A protein surface that mixes oily and charged side chains poses a double problem. A binder must cover the hydrophobic groups while leaving their polar neighbors with water or a suitable partner. The target here, a phosphoesterase from Bacillota, offers such a surface, with leucine and isoleucine set among acidic, basic and amide side chains on its helices.

Target sequence, possibly one domain of the protein: MKKILIFSDTHGDINRCLDIIEKADSVSAIFHAGDYTGDAEDLESIYPNIPIYYVKGNNDYFSKAPSHMLVTIDGVKIFITHGHEQNVKYEYEFMTLRKAAEKYDPDLIIFGHTHIPYTDYKGKATLLNPGSIRYTGTYAEAEIENGKLKTKIIEV

The starting design is an 82-residue minibinder with two main helices: GYLIKSILIYIVESQIRFLLKILRQINKKIKELKEKIAEDGDDGDDDDKKKEIKKLTKLAQIVTSRILMLLRILIKIKNYKW

Co-folded model of the target and the binder:
């Protein structure tokens, strides 16, 4: 079983992320959907042995991080992007985001930007926004075992 | 109370930011040394690089432990009173 922590839109507040990581029994990987990539880089500095996958948000103008990533963990294909380029604030069904991810045939689509925790199962892929530790006090966990995915959004 | 809390938060946060900068530089140097060991070339010099990696790794562990201690202190300060 692989435990995955998912953060987004931390906006300089890594302290609660660190508390969550320290209290977790084990963490196989961390995903950060942007705003700010500097926060993800700070986490990477503290935990160099945990894989940390992060993408640039709309406020990460000078970051060298990619705009999206595709990561496979135990057969589960994970697409992550911030969502600002896919108009996630203005689309109720997130069709631009789903279309951007479609060619990768993902099992999980992670996005941020809205600061609103959100999960749906309307398409093939689970669509997940962890919300913001700073603004909504939320993050997400994913558990992956034998190609099977479970997600939940957690309030801190 | 309120003023003392703000001063303590500022001091602790400043120390954390400083230590994170140092930690990033240590981890960067470790990465550079590992990349040089992985390159084709002179096999005889890799022992010095491996010794330096060990020293830097221990230093990184000390810095990380200090950062985590300061974060625990910061959380206690922020949650104290009102």
């Amino acid at each position: 079983m692989k435990k995955i922590l998912i953060f987004s839109d931390t906006h300089g507040d890594i302290n609660r992320c660190l508390d969550i990581i320290e209290k977790a029994d084990s963490v196989s990987a961390i995903f950060h959907a942007g705003d700010y990539t500097g926060d993800a880089e700070d986490l990477e500095s503290i935990y160099p042995n945990i894989p940390i996958y992060y993408v640039k948000g709309n406020n990460d103008y000078f970051s060298k991080a990619p705009s999206h990533m595709l990561v496979t963990i135990d057969g589960v294909k994970i697409f992550i992007t911030h969502g600002h380029e896919q108009n996630v604030k203005y689309e109720y069904e997130f069709m631009t985001l789903r279309k951007a991810a479609e060619k990768y045939d993902p099992d999980l689509i992670i996005f941020g930007h809205t600061h609103i925790p959100y999960t749906d199962y309307k398409g093939k892929a689970t669509l997940l926004n962890p919300g913001s530790i700073r603004y909504t006090g939320t993050y997400a966990e994913a558990e992956i075992e034998n190609g099977k995915l479970k997600t939940k959004i957690i309030e801190v | 109370g309120y003023l003392i809390k703000s001063i303590l938060i500022y001091i602790v946060e400043s120390q954390i930011r400083f230590l994170l900068k140092i930690l990033r530089q240590i981890n960067k140097k470790i990465k550079e040394l590992k990349e040089k060991i992985a390159e084709d070339g002179d096999d005889g010099d890799d022992d010095d690089k491996k010794k330096e990696i060990k020293k830097l790794t221990k230093l990184a562990q000390i810095v990380t432990s200090r950062i985590l201690m300061l974060l625990r202190i910061l959380i206690k300060i922020k949650n104290y009173k009102w």

All structures and binding outcomes described here are computed, and none is measured. Each trial changes the baseline, meaning the best design so far. The starting design has no reliable modelled placement on the target, so its residues cannot be assigned contacts.

Trial 1 makes E13S, shortening an acidic residue in the binder's first helix. The variant ranks lower. Its placement remains uncertain, leaving no contacts to explain the result.

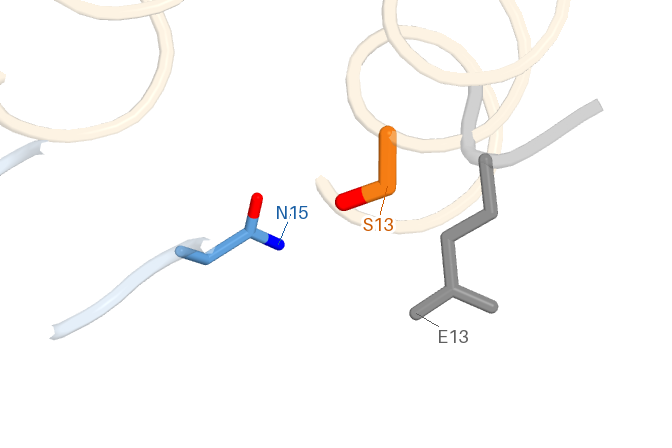
E13S near target N15, with the old side chain gray, the new one orange and target residues blue. Here and below, any dashes link polar atoms that lie close in one sampled model; the description keeps to bonds found in a majority of the models.

Trial 2 returns to the starting design for L23Y, which puts an aromatic ring farther along that helix. It is predicted to bind worse, again without a dependable pose.

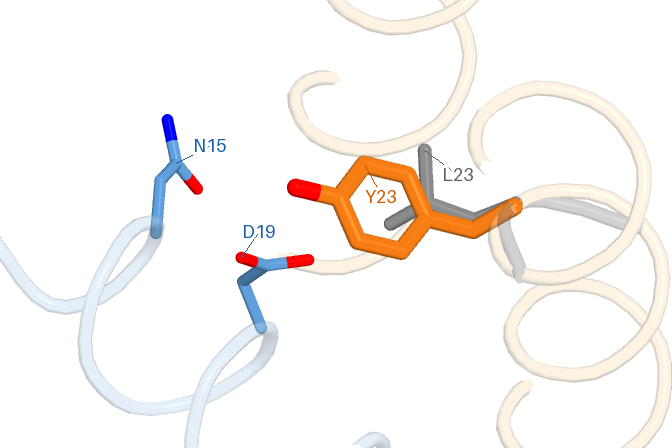
L23Y near target N15 and D19, with the old binder laid onto the new pose.

Trial 3 reverses a charge with E13K. The change is predicted to be harmful. Like serine, lysine here leaves the binder's location unresolved.

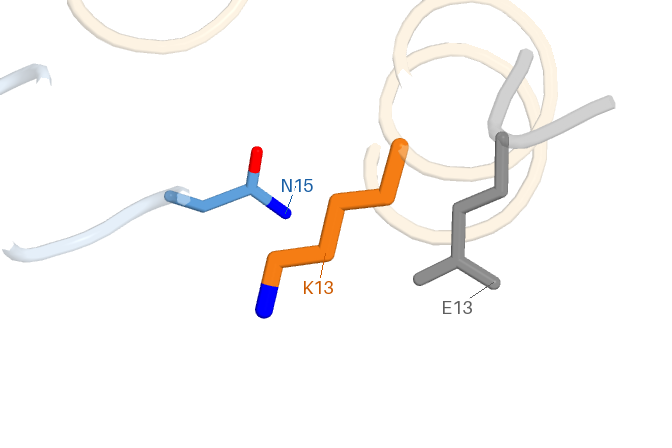
E13K and target N15.

Trial 4 combines E13R+L20I in the first helix with L71I+K78L in the second. Together they rank lower. No trustworthy interface appears, and their separate effects are unknown.

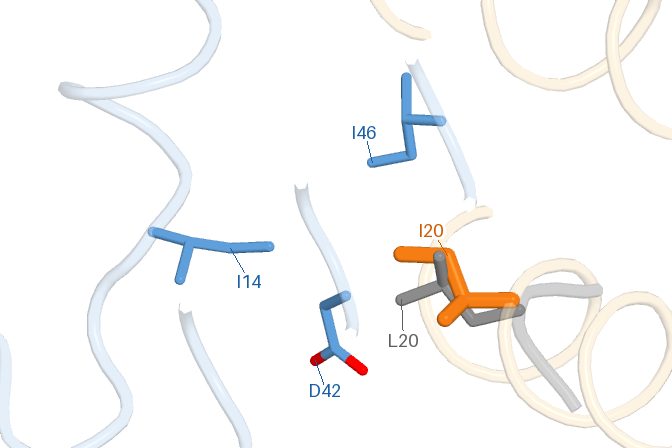
L20I with target I14, D42 and I46.

Trial 5 tries L68M, exchanging a branched side chain in the second helix for a more flexible one. Predicted binding is worse, and the model still cannot place the binder with confidence.

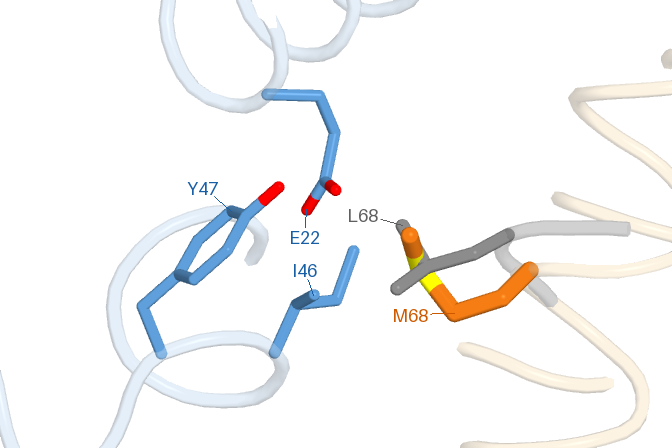
L68M with target E22, I46 and Y47.

In trial 6, L23E replaces a hydrophobic side chain with an acid. This variant ranks lower and has no settled pose from which to infer a cause.

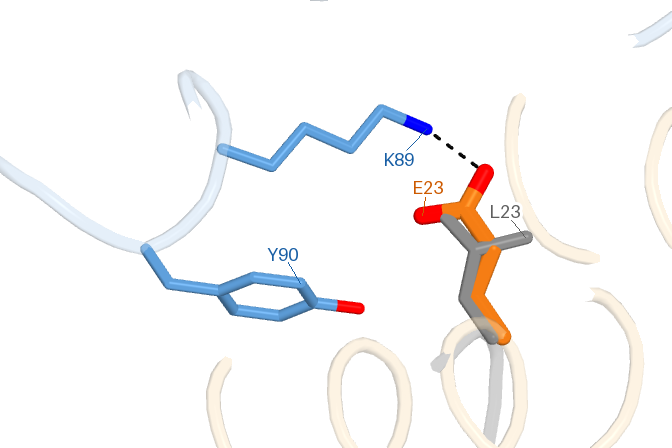
L23E near target K89 and Y90, with the old binder laid onto the new pose.

Trial 7 puts a long, positive side chain into the first helix with L20R. The change is predicted to be harmful, and the interface remains undefined.

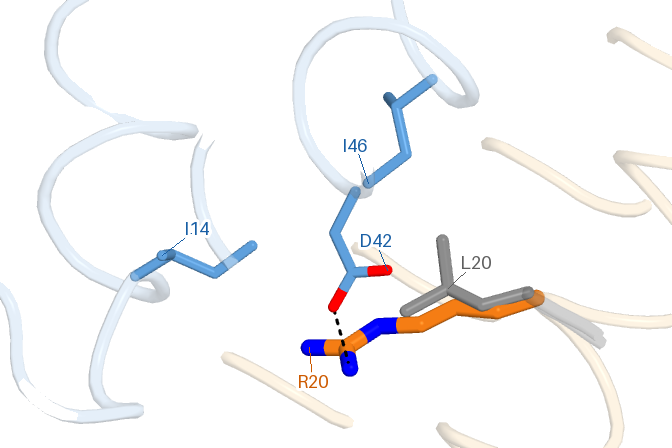
L20R with target I14, D42 and I46.

Trial 8 makes I16K, replacing a first-helix isoleucine that has no assignable contacts. The variant is predicted to bind better and becomes the baseline. A credible pose now appears, in which binder K16 forms a hydrogen bond with target N15. Lysine can reach out and donate a hydrogen bond, as isoleucine cannot, which may help fix the helix in place.

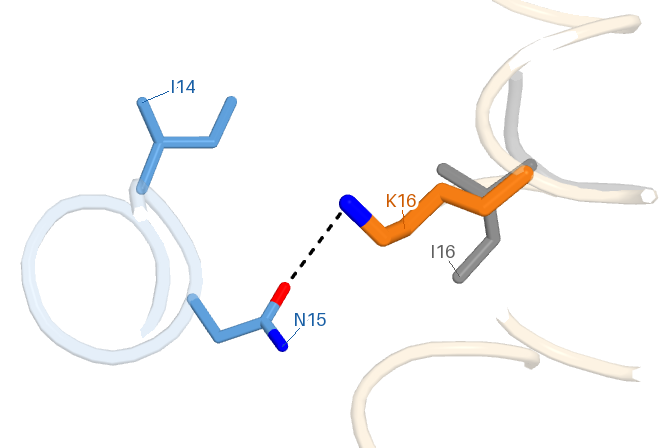
I16K with target I14 and N15.

Trial 9 makes L20A, trimming a leucine that lies against target D42 and I46. The design ranks far lower, and its pose becomes unreliable. Alanine is probably too short to cover I46, suggesting that this hydrophobic contact is an anchor.

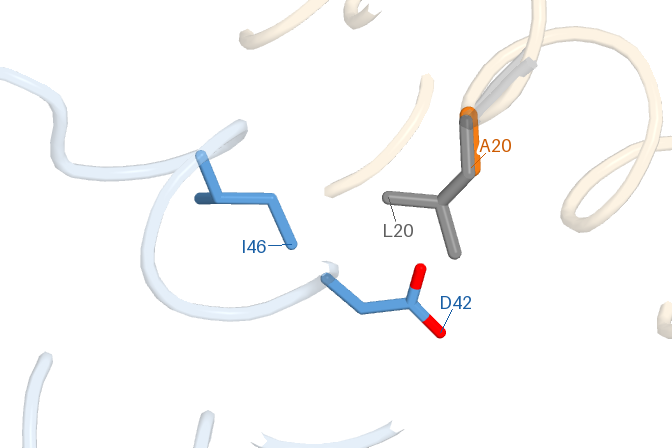
L20A near target D42 and I46, with the variant laid onto the earlier pose.

Trial 10 tests K16W at the lysine that bonds to target N15. Predicted binding is worse, and the placement is again uncertain. A rigid indole, despite its NH group, seems a poor substitute for lysine's flexible reach.

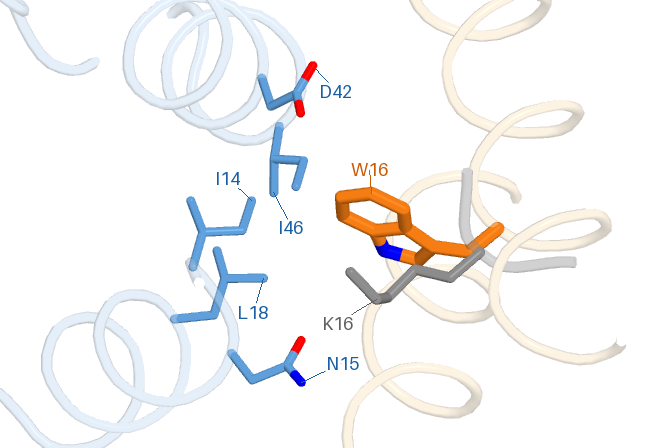
K16W with target I14, N15, L18, D42 and I46.

Trial 11 makes L71A in the second helix, where the leucine contacts target N15 and L18. The variant is predicted to bind far better and becomes the baseline. Alanine keeps both contacts, while binder I67 now meets target I46 and binder L68 meets target L18. Binder R24 trades a hydrogen bond to the backbone of target G38 for one to target S45. The smaller side chain probably lets the helix settle closer, bringing its neighbors into contact.

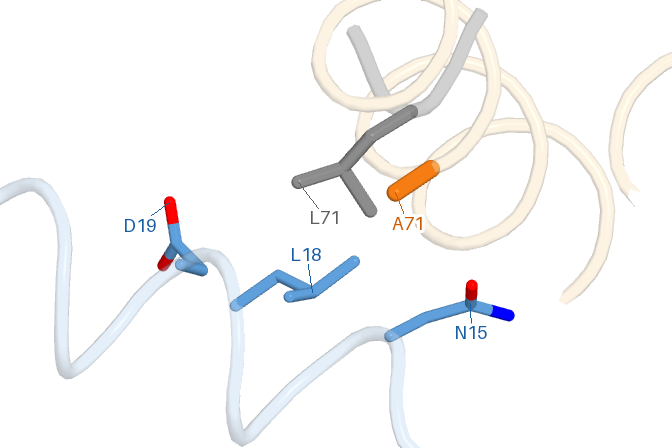
L71A with target N15, L18 and D19.

Trial 12 introduces I75Y one helical turn away, where isoleucine rests against target N15, R16 and D19. The change is predicted to be very harmful, and no reliable pose survives. The long aromatic side chain may not fit where the helix approaches the target so closely.

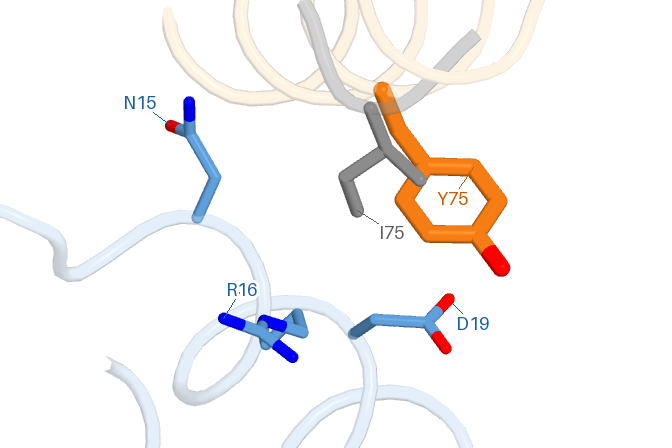
I75Y with target N15, R16 and D19.

Trial 13 combines L20I+K21D+R24K+K78D. In the baseline, binder L20 contacts target D42 and I46, and binder K21 has no steady partner. Binder R24 forms a salt bridge with target D42 and a hydrogen bond with target S45, while binder K78 pairs with target D13. The combination ranks higher, and all four changes are carried forward.

Binder I20 keeps the leucine's contacts, and D21 remains without a partner. Binder K24 preserves the salt bridge but now simply rests against target S45. Binder D78 switches to a salt bridge with target R16. That new pairing is a plausible benefit, although the gain cannot be assigned to any one change.

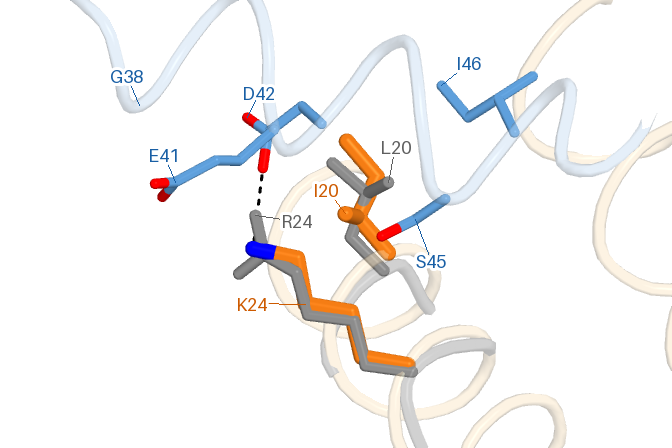
R24K and L20I with target G38, E41, D42, S45 and I46.

Trial 14 makes E13F+K16N+R17A+L68F. Binder E13 and K16 both hydrogen-bond to target N15, binder R17 pairs with target D42, and binder L68 contacts target L18 and E22. The variant ranks far lower and cannot be placed reliably. Disturbing three polar contacts while enlarging a packed residue offers several possible causes.

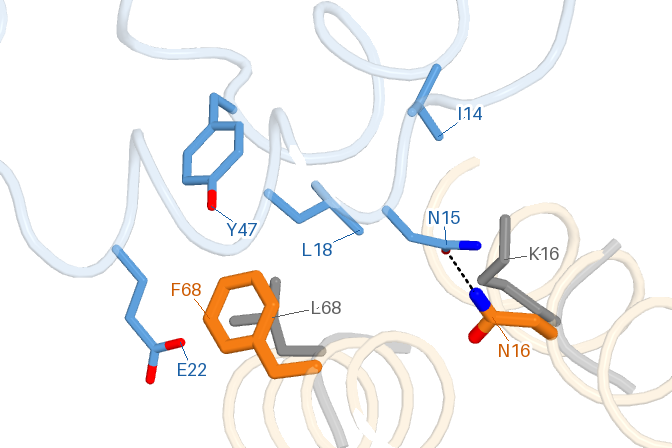
L68F and K16N with target I14, N15, L18, E22 and Y47.

Trial 15 tries R17K+L74I+I75V+N79L. Binder R17 holds its salt bridge to target D42, and L74 touches target N15. Binder I75 spans target N15, R16 and D19, while N79 hydrogen-bonds to target R16. The set is predicted to bind far worse. Binder I74 still meets target N15, but K17 has no steady contact, V75 retains only N15, and L79 merely grazes target R16. Even conservative replacements can apparently lack the reach or shape that a contact needs, though their individual costs are unknown.

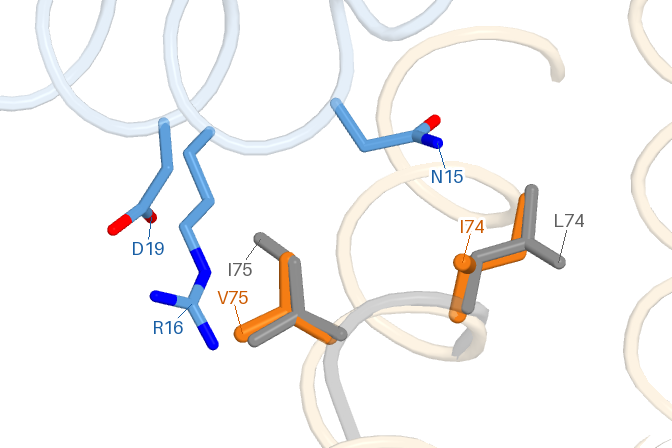
I75V and L74I with target N15, R16 and D19.

Trial 16 combines K24E+I67L+L68N+N79D. Binder K24 contacts target D42 and S45, I67 covers target I46, L68 meets target L18 and E22, and N79 bonds to target R16. The design ranks far lower, with no dependable pose. Repulsion between the new glutamate and target D42 could contribute, as could poorer hydrophobic cover of target L18.

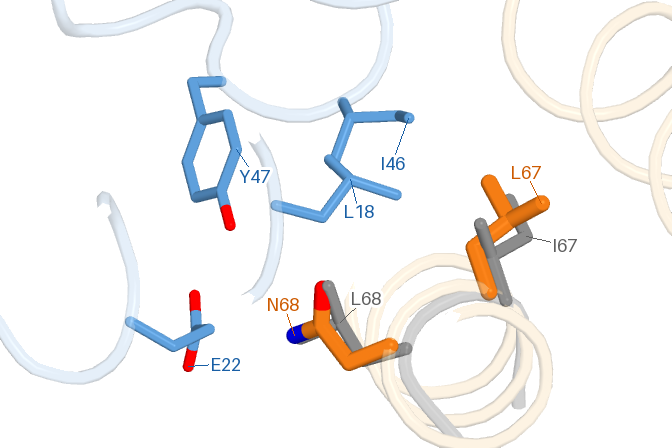
L68N and I67L near target L18, E22, I46 and Y47, with the variant laid onto the earlier pose.

Trial 17 makes K54A at a second-helix lysine with no steady target contact. The change is predicted to be harmless, ranking about level with the baseline, which is retained. Alanine makes no steady contact either, consistent with a position outside the interface.

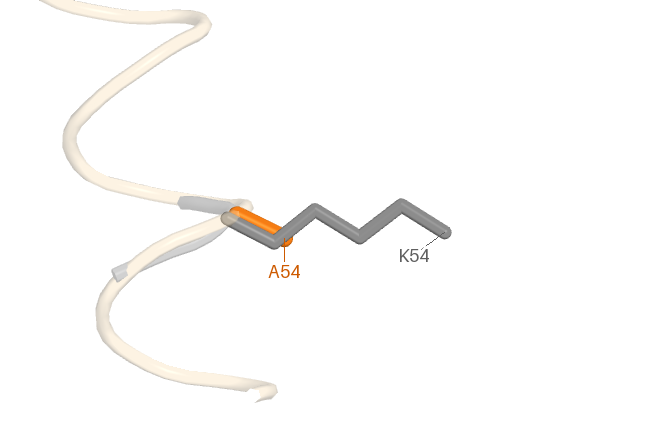
K54A, with no target residue close enough to be drawn.

Trial 18 tests R17E+N27F+A71S+I75W. Binder R17 pairs with target D42, and N27 hydrogen-bonds to the backbone of target S45. Binder A71 and I75 together cover target N15, R16, L18 and D19. Predicted binding is far worse, and the pose becomes uncertain. An acid facing target D42 and another large ring at binder position 75 are both plausible causes, but neither is isolated here.

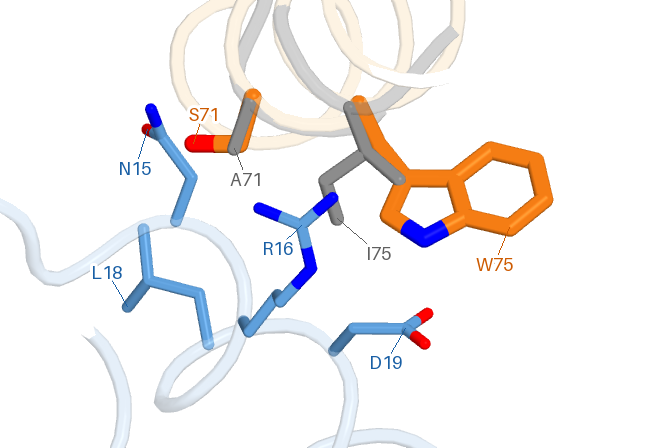
I75W and A71S near target N15, R16, L18 and D19, with the variant laid onto the earlier pose.

Trial 19 makes L23I+K24H+L74Y+I75E. Binder L23 lies against target S45 and I46, K24 contacts target D42 and S45, L74 touches target N15, and I75 spans target N15, R16 and D19. The variant ranks far lower. Binder Y74 keeps its contact, but I23 loses target I46, and H24 loses the salt bridge and only brushes target S45. Binder E75 scarcely reaches target N15 and R16, and the unchanged D78 and N79 both lose their bonds to R16. Those indirect losses suggest that the end of the second helix no longer sits properly.

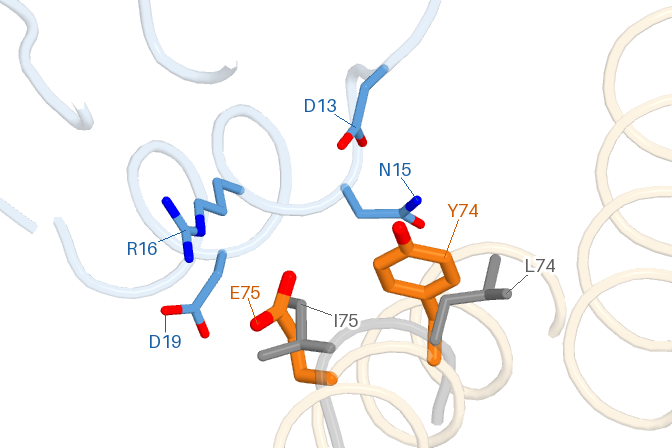
I75E and L74Y with target D13, N15, R16 and D19.

The best design overall comes from trial 13 and carries I16K+L20I+K21D+R24K+L71A+K78D. It ranks far higher than the starting design and has a confidently predicted interface.

Final sequence: GYLIKSILIYIVESQKRFLIDILKQINKKIKELKEKIAEDGDDGDDDDKKKEIKKLTKLAQIVTSRILMLARILIKIDNYKW

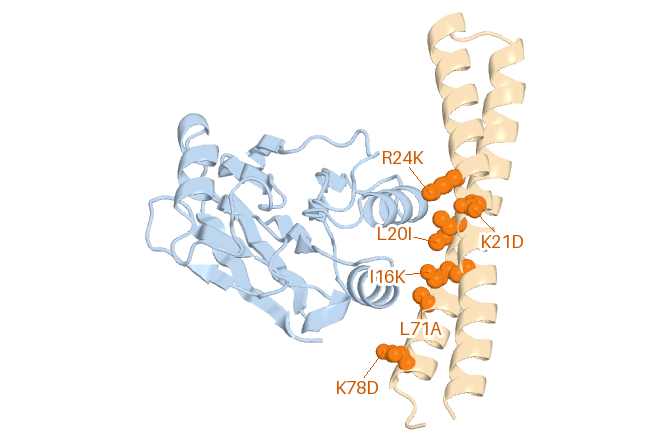
The final complex, with the target pale blue, the binder pale orange and side chains that differ from the start as orange spheres.

For this target, the predictions favor two helices that combine close hydrophobic packing with well-placed polar partners. On the binder's first helix, lysine at 16 hydrogen-bonds to target N15, alongside E13. Leucine or isoleucine at 20 covers target I46, assisted by L23. Binder R17 and a positive residue at 24 pair with target D42, while N27 bonds to the backbone of target S45.

On the second helix, the predictions favor alanine at 71, small enough to sit close to target N15 and L18. Around it, binder I67 and L68 cover target I46 and L18, and L74 and I75 lie against target N15. Binder D78 and N79 supply an acid and an amide for target R16.

Single changes argue most directly against alanine at binder position 20, tryptophan at 16, leucine at 71 and tyrosine at 75. Combined changes suggest, less certainly, avoiding acids opposite target D42, preserving the reach of binder R17 and I75, and keeping partners for target R16.